The nanobody covered an acidic helix on the target, the loop following it, and part of a neighbouring strand. That target was a DUF4911 domain-containing protein from Sandaracinus amylolyticus. All structures and binding effects here were computed rather than measured, so they may be mistaken.

Target sequence: MSDTTDGASHVPLGEGLVVRRLRMQPSDIVRLRGILAGYDGLASAHGDRTGVVVLVTTTDREAELDEWLEDVAREIALEVIAE

Starting nanobody: QVQLVESGGGLVQAGGSLRLSCAVSGRTSSIYAIGWFRQAPGKEREFVAGIYWYGSPPYVADSAKGRFTISRDNAKNSVYLQMDSLKPEDTALYYCAATNVYGRLSEATEDSFAYWGQGTQVTVSS

Predicted starting complex, target first:
Amino acid sequence: MSDTTDGASHVPLGEGLVVRRLRMQPSDIVRLRGILAGYDGLASAHGDRTGVVVLVTTTDREAELDEWLEDVAREIALEVIAE
Amino acid sequence: QVQLVESGGGLVQAGGSLRLSCAVSGRTSSIYAIGWFRQAPGKEREFVAGIYWYGSPPYVADSAKGRFTISRDNAKNSVYLQMDSLKPEDTALYYCAATNVYGRLSEATEDSFAYWGQGTQVTVSS
Repeated sequence: MSDTTDGASHVPLGEGLVVRRLRMQPSDIVRLRGILAGYDGLASAHGDRTGVVVLVTTTDREAELDEWLEDVAREIALEVIAE
Repeated sequence: QVQLVESGGGLVQAGGSLRLSCAVSGRTSSIYAIGWFRQAPGKEREFVAGIYWYGSPPYVADSAKGRFTISRDNAKNSVYLQMDSLKPEDTALYYCAATNVYGRLSEATEDSFAYWGQGTQVTVSS
């Protein structure tokens, strides 16, 4: 259980949202969206033309998202980019 | 880009302990994972342990399981390898390495990592 003893929220998460910023080949964005569609609303994907994709999910699904990305990484090269 | 500096190596008797440190600097916000490798003379470099920047559990190779622990101090941008119950076969040059590419640490090879430190020598005497 998270420690919340000081009366202010200690959880620095954006109010229930988790964000991952990734770089991949632009042609792989379609593949990523197609694979993601099979995972029952795991995350929303917001891509641009440069190959940057922002994935958004809820905090309770953070571990599931990261495990999914590890599996996807077997097919698509995924780089973390700084915010 | 990313620079890695290992420290904490040395000479220790079998059964003893050492704590290796990896200081990480540069564009650290793009790091996905940090790993420790080791290379004994005349042998291939082998993966010892790794830690994800995100909340997944760390991975320790079978040869080190139960004896080595990897941890991270975000405030210091450092990764540590605590080595207990050391054996002469742990003698090697230990490298810290970093990657910004997603992948399972249980499947990691040296090709998975783009940034490398210079290494720190660990020698375990009998």

Numbering runs sequentially along each chain, without an antibody scheme. Initially, the binder's Tyr102 in CDR3 lay against target Leu22, Leu69, Leu78 and Val80, while CDR1 and CDR2 both reached target Glu70. Each design was made from the best so far, called the parent sequence.

The first design combined S30D in CDR1 with S56N in CDR2 and was predicted to weaken binding. Ser30 had grazed target Val80 and Ala82, while Ser56 had hydrogen-bonded to Glu70. The variant could not be placed reliably, so neither edit could be singled out.

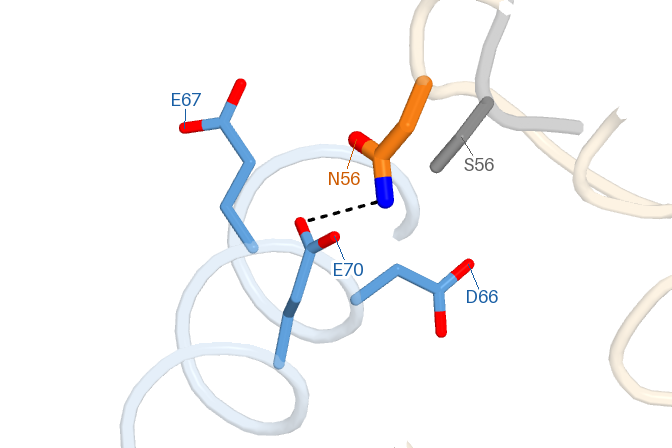
S56N near target Asp66, Glu67 and Glu70, with the old side chain gray, the new one orange and target residues blue. These views use one predicted model apiece and draw its polar contacts as dashes; the text counts only contacts that most of the models share.

Pairing S56N with Y102Q underperformed in silico. Besides its hydrophobic contacts, Tyr102 had hydrogen-bonded to target Asp66 and paired backbones with Leu78. No dependable binding mode emerged, plausibly because polar glutamine was a poor substitute for a ring among leucines.

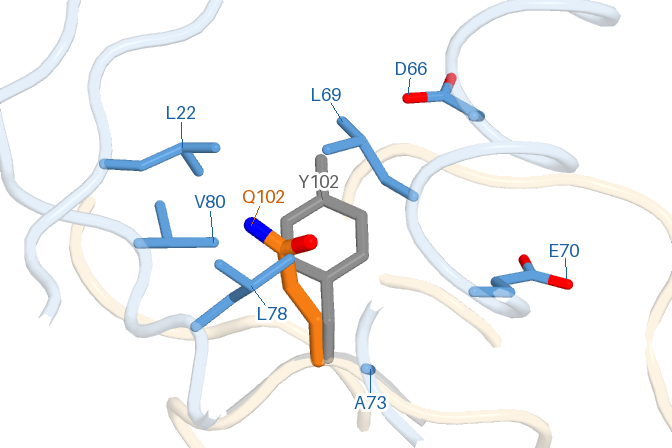
Y102Q overlaid on the parent pose, near target Leu22, Leu69, Leu78 and Val80.

Y54D in CDR2 with V101R in CDR3 was predicted to be harmful. Tyr54 had rested against target Arg20, and Val101 had brushed Leu78 and Glu79. The new charges looked complementary to Arg20 and Glu79, but the modelled complex was too uncertain to support either pairing.

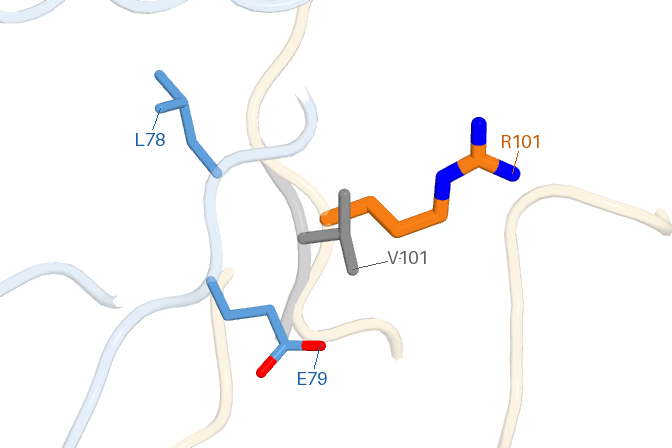
V101R overlaid on the parent pose, beside target Leu78 and Glu79.

The CDR3 edits N100A and R104E were predicted to be deleterious together. Asn100 had bonded to target Val80 through its backbone, which alanine could in principle preserve. Arg104 had formed a salt bridge with target Asp71 and leaned on Glu70, so glutamate may have been repelled, though no reliable structure confirmed this.

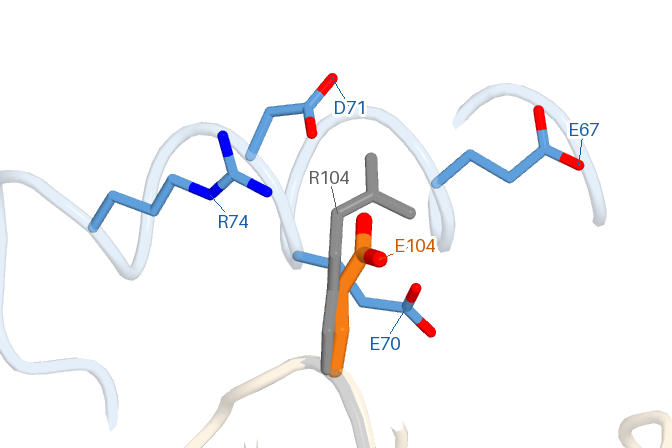
R104E overlaid on the parent pose, facing target Glu67, Glu70, Asp71 and Arg74.

S30W plus Y102I underperformed in silico. Tryptophan added bulk where Ser30 had only skimmed the target loop, and isoleucine kept position 102 hydrophobic without its ring or hydroxyl. The binder's placement became uncertain, hinting that hydrophobicity alone was insufficient, although S30W could also have been responsible.

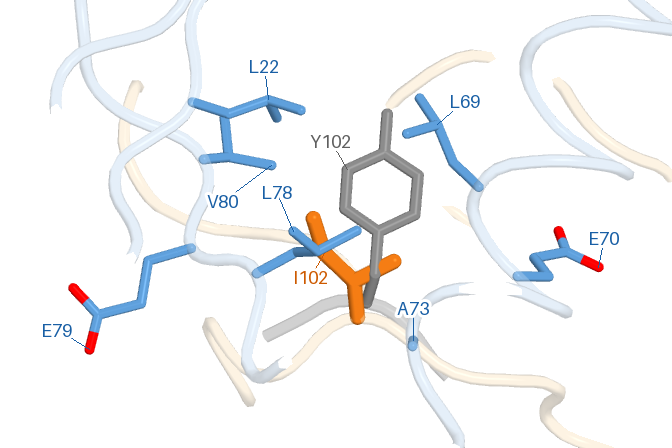
Y102I overlaid on the parent pose, among target Leu22, Leu69, Leu78 and Val80.

Y52K in CDR2 was predicted to strengthen binding. Tyr52 had simply lain against target Glu70, whereas lysine formed a salt bridge with it, a likely better match for the acidic helix. The binder's Ser56 lost its hydrogen bond to Glu70, while its Asn100 gained packing and a hydrogen bond with target Glu79. Y52K became the first edit carried into the parent sequence.

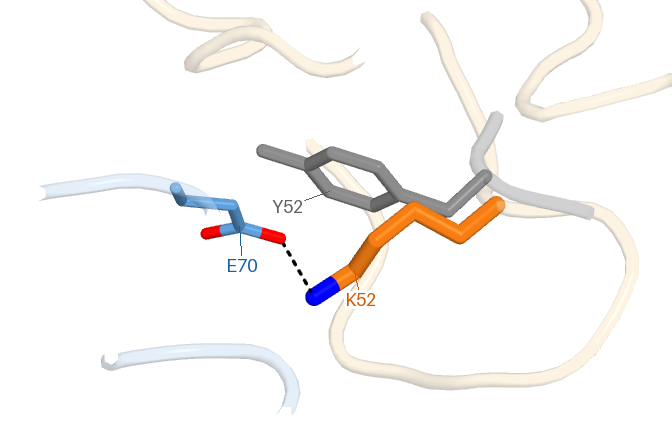
Y52K beside target Glu70.

Together, S30Y, Y32R and R104W were predicted to be neutral. Tyr30 lay against target Val80 and Ala82. In CDR1, Arg32 exchanged tyrosine's hydrogen bond to target Glu70 for a salt bridge with Asp66, but approached the positive Arg20. Trp104 replaced the salt bridge to target Asp71 with a hydrogen bond and rested on Glu70 and Arg74. Gains and losses may have cancelled, and nothing was kept.

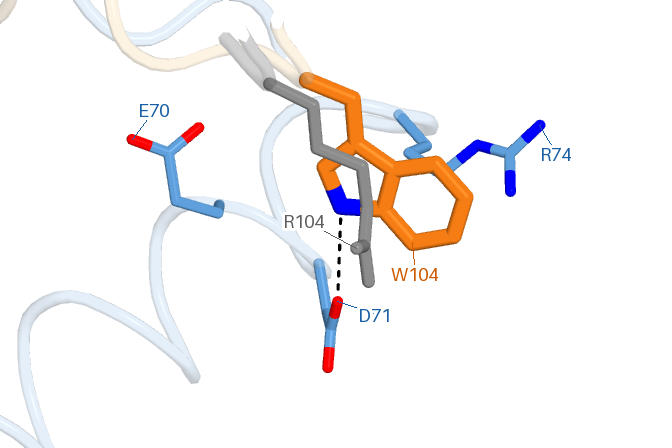
R104W with target Glu70, Asp71 and Arg74.

S29H in CDR1 with Y102A was predicted to be strongly deleterious. Ser29 had made only glancing contact with the target loop, whereas Tyr102 had filled the hydrophobic patch and hydrogen-bonded to target Arg20 and Asp66. Losing that ring was the likelier reason no convincing complex formed, but the edits were not separated.

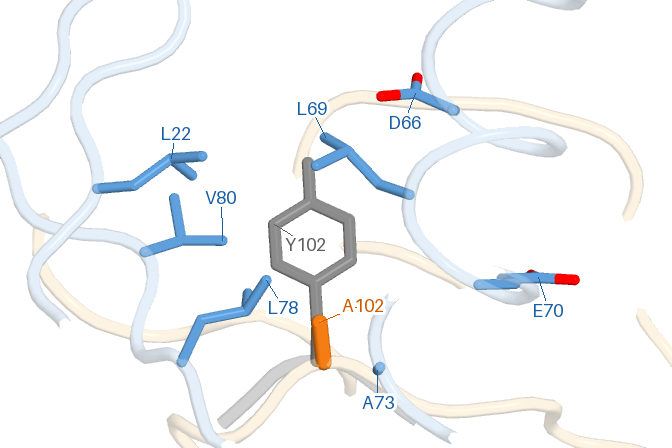
Y102A amid target Leu22, Asp66, Leu69, Leu78 and Val80.

Y54S with Y102R underperformed by a wide margin in silico. It removed the binder's ring beside target Arg20 and put a charge at the position facing the leucines, also near Arg20. Burial and repulsion were plausible costs, though the variant had no trustworthy pose.

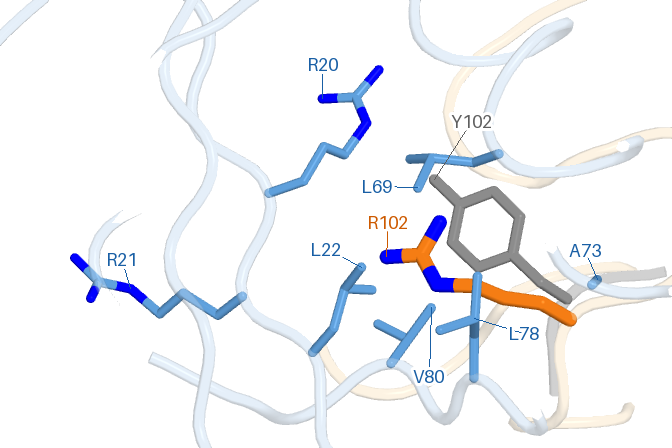
Y102R overlaid on the parent pose, near target Arg20, Leu22, Leu69 and Leu78.

R27Y in CDR1 was predicted to be harmless but no help. Arg27 had just reached target Ala82, and tyrosine made no consistent contact, suggesting a peripheral position. The parent sequence stayed unchanged.

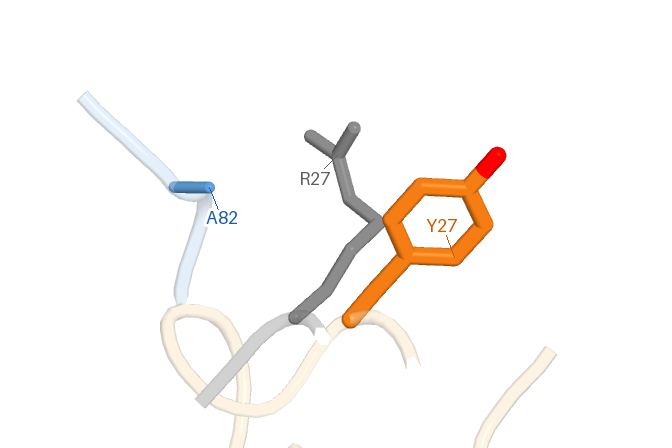
R27Y with target Ala82.

The prediction for S29L was neutral. Like serine, leucine only skimmed target Val80, Ile81 and Ala82, so its added hydrophobic surface apparently went unused. It was not kept.

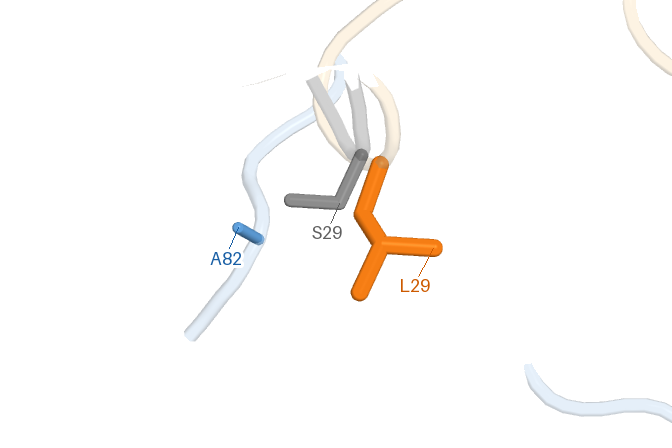
S29L near target Ala82.

P57K in CDR2 with G103L in CDR3 outperformed the parent sequence in silico, and both were carried forward. Neither residue's own contacts explained this: position 57 had no stable partner before or after, and position 103 still grazed target Glu70 and Ala73. However, the binder's Val101 now settled against target Leu78 and Glu79, and its Tyr102 against Asp66. Replacing flexible glycine may have steadied CDR3.

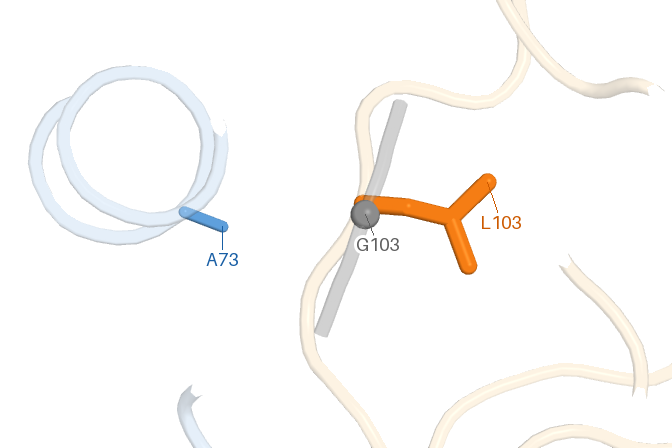
G103L beside target Ala73.

K52R with the reversion L103G was predicted to weaken binding. Arginine retained the salt bridge to target Glu70, but the binder's Val101 lost its packing on Leu78 and Glu79. That fitted an indirect role for Leu103, without excluding a cost from K52R.

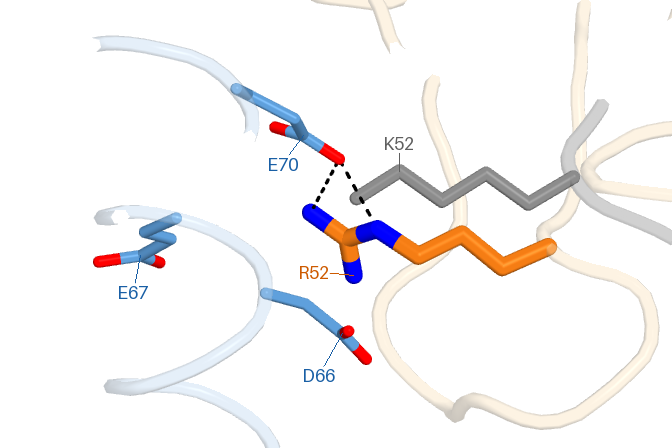
K52R facing target Asp66, Glu67 and Glu70.

The combination of Y32F, R104H and A114Q was predicted to be beneficial. Arg104 had formed salt bridges with target Glu70 and Asp71 but sat near the like-charged Arg74. His104 hydrogen-bonded to and nestled against all three, probably easing that repulsion. Phe32 gave up tyrosine's hydrogen bond while still touching target Glu70 and Val80, and position 114 in CDR3 remained outside the interface. All three edits entered the parent sequence.

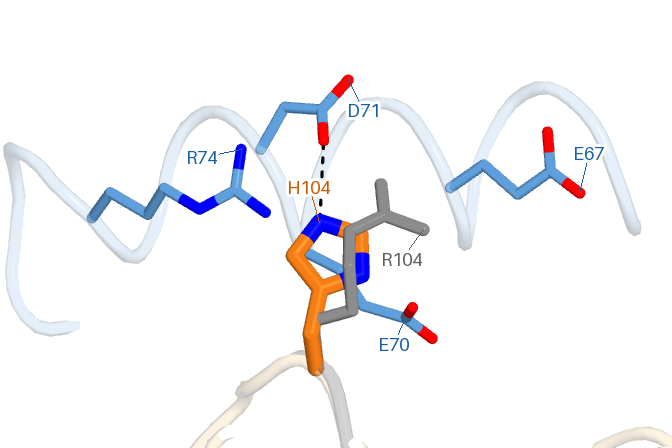
R104H with target Glu67, Glu70, Asp71 and Arg74.

F32I was predicted to be harmful. Isoleucine kept contact with target Val80 but no longer reached Glu70, which also lost its hydrogen bond from the binder's His104. New contacts from binder Ser29 and Ser30 apparently did not make up for the ring.

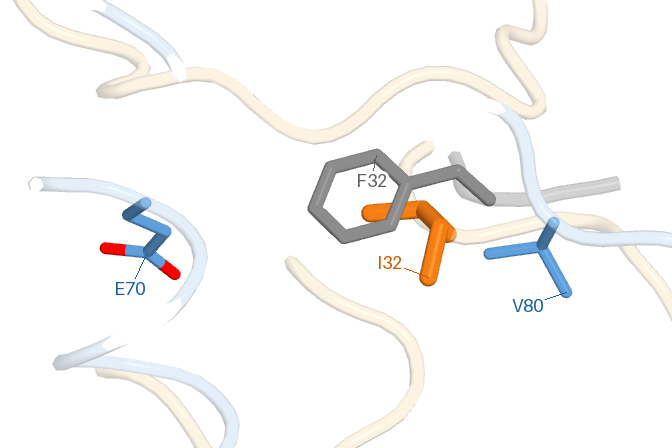
F32I near target Glu70 and Val80.

I34V in CDR1 with the reversion H104R underperformed in silico. Position 34 had no lasting target contact either way. Arg104 made salt bridges with target Glu67, Glu70 and Asp71, yet again approached Arg74. This suggested that histidine better suited the mixed charges, although I34V might have disturbed the nanobody internally.

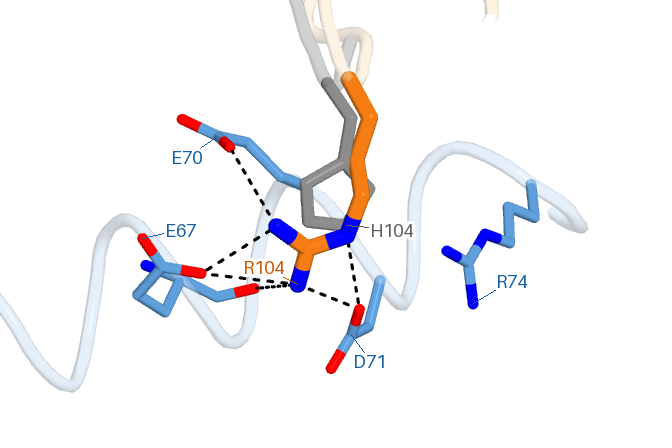
H104R among target Glu67, Glu70, Asp71 and Arg74.

Y54D with Y102W was predicted to be helpful, and both were retained. Tryptophan lost tyrosine's hydrogen bonds to target Arg20 and Asp66 and its contact with Val80, but spread over Arg20, Leu22, Asp66, Leu69, Glu70 and Leu78, keeping the backbone bond. Position 54 had no steady partner before or after. Meanwhile, binder Lys52 gained a salt bridge to target Asp66, and Lys57 to Glu67 and Glu70. The larger ring, a shift in CDR2, or both could have contributed.

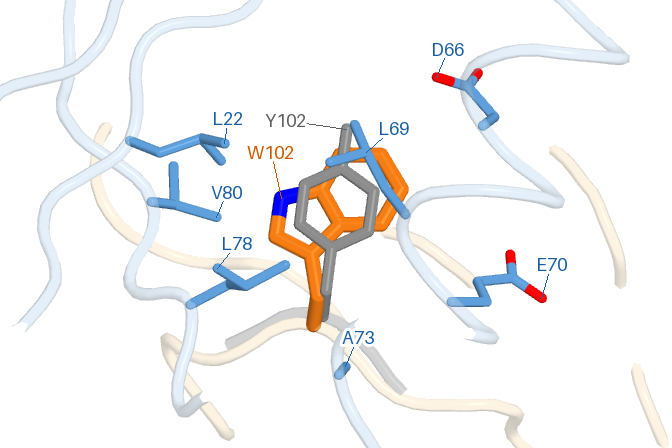
Y102W amid target Leu22, Asp66, Leu69, Glu70 and Leu78.

V101F outperformed the parent sequence in silico and was kept. Phenylalanine preserved valine's contacts with target Leu78 and Glu79 and extended to Ala77. Broader coverage of the loop seemingly outweighed binder Asn100 losing its hold on Glu79.

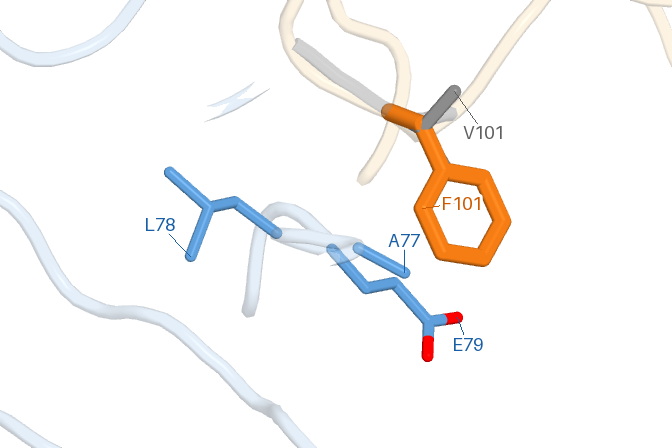
V101F alongside target Ala77, Leu78 and Glu79.

S29V was predicted to weaken binding sharply. Serine had lightly touched target Val80 and Ala82, and valine had no stable contact. Elsewhere, binder Phe32 lost target Val80, while Lys52 and Lys57 lost their salt bridges to target Asp66 and Glu67, respectively. The binder may have shifted, but local contacts did not explain why, especially as leucine had been tolerated in an earlier parent sequence.

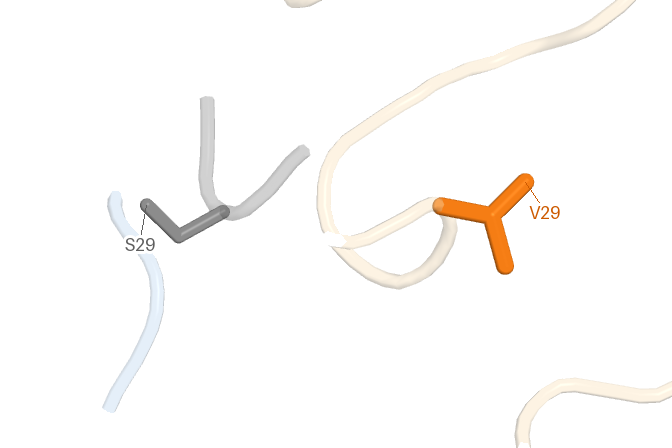
S29V, with the parent binder overlaid on the variant's pose.

The best design overall carried Y32F, Y52K, Y54D, P57K, V101F, Y102W, G103L, R104H and A114Q. It far outperformed the starting nanobody in silico, with a confidently modelled interface.

Final sequence: QVQLVESGGGLVQAGGSLRLSCAVSGRTSSIFAIGWFRQAPGKEREFVAGIKWDGSKPYVADSAKGRFTISRDNAKNSVYLQMDSLKPEDTALYYCAATNFWLHLSEATEDSFQYWGQGTQVTVSS

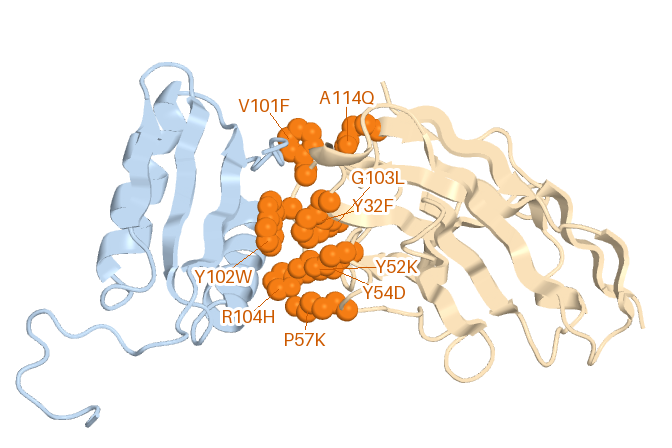
The final complex, with the target pale blue, the binder pale orange and side chains changed from the start as orange spheres.

For this target, the predictions favored a CDR3 built around a large aromatic at binder position 102, covering target Leu22, Leu69 and Leu78. Phenylalanine at 101 lay along the adjoining loop, while the backbones of 100 and 102 bonded to target Val80 and Leu78. Along the helix, they favored lysines at binder 52 and 57 for the acidic residues, histidine at 104 where those acids met target Arg74, and the original Glu107 opposite that arginine. An aromatic at binder 32, and probably leucine at 103, provided support.

The predictions argued against isoleucine at 32 and valine at 29. Non-aromatic residues at 102, glutamate or a return to arginine at 104, and a return to glycine at 103 also looked worth avoiding, although each was tested only alongside another edit.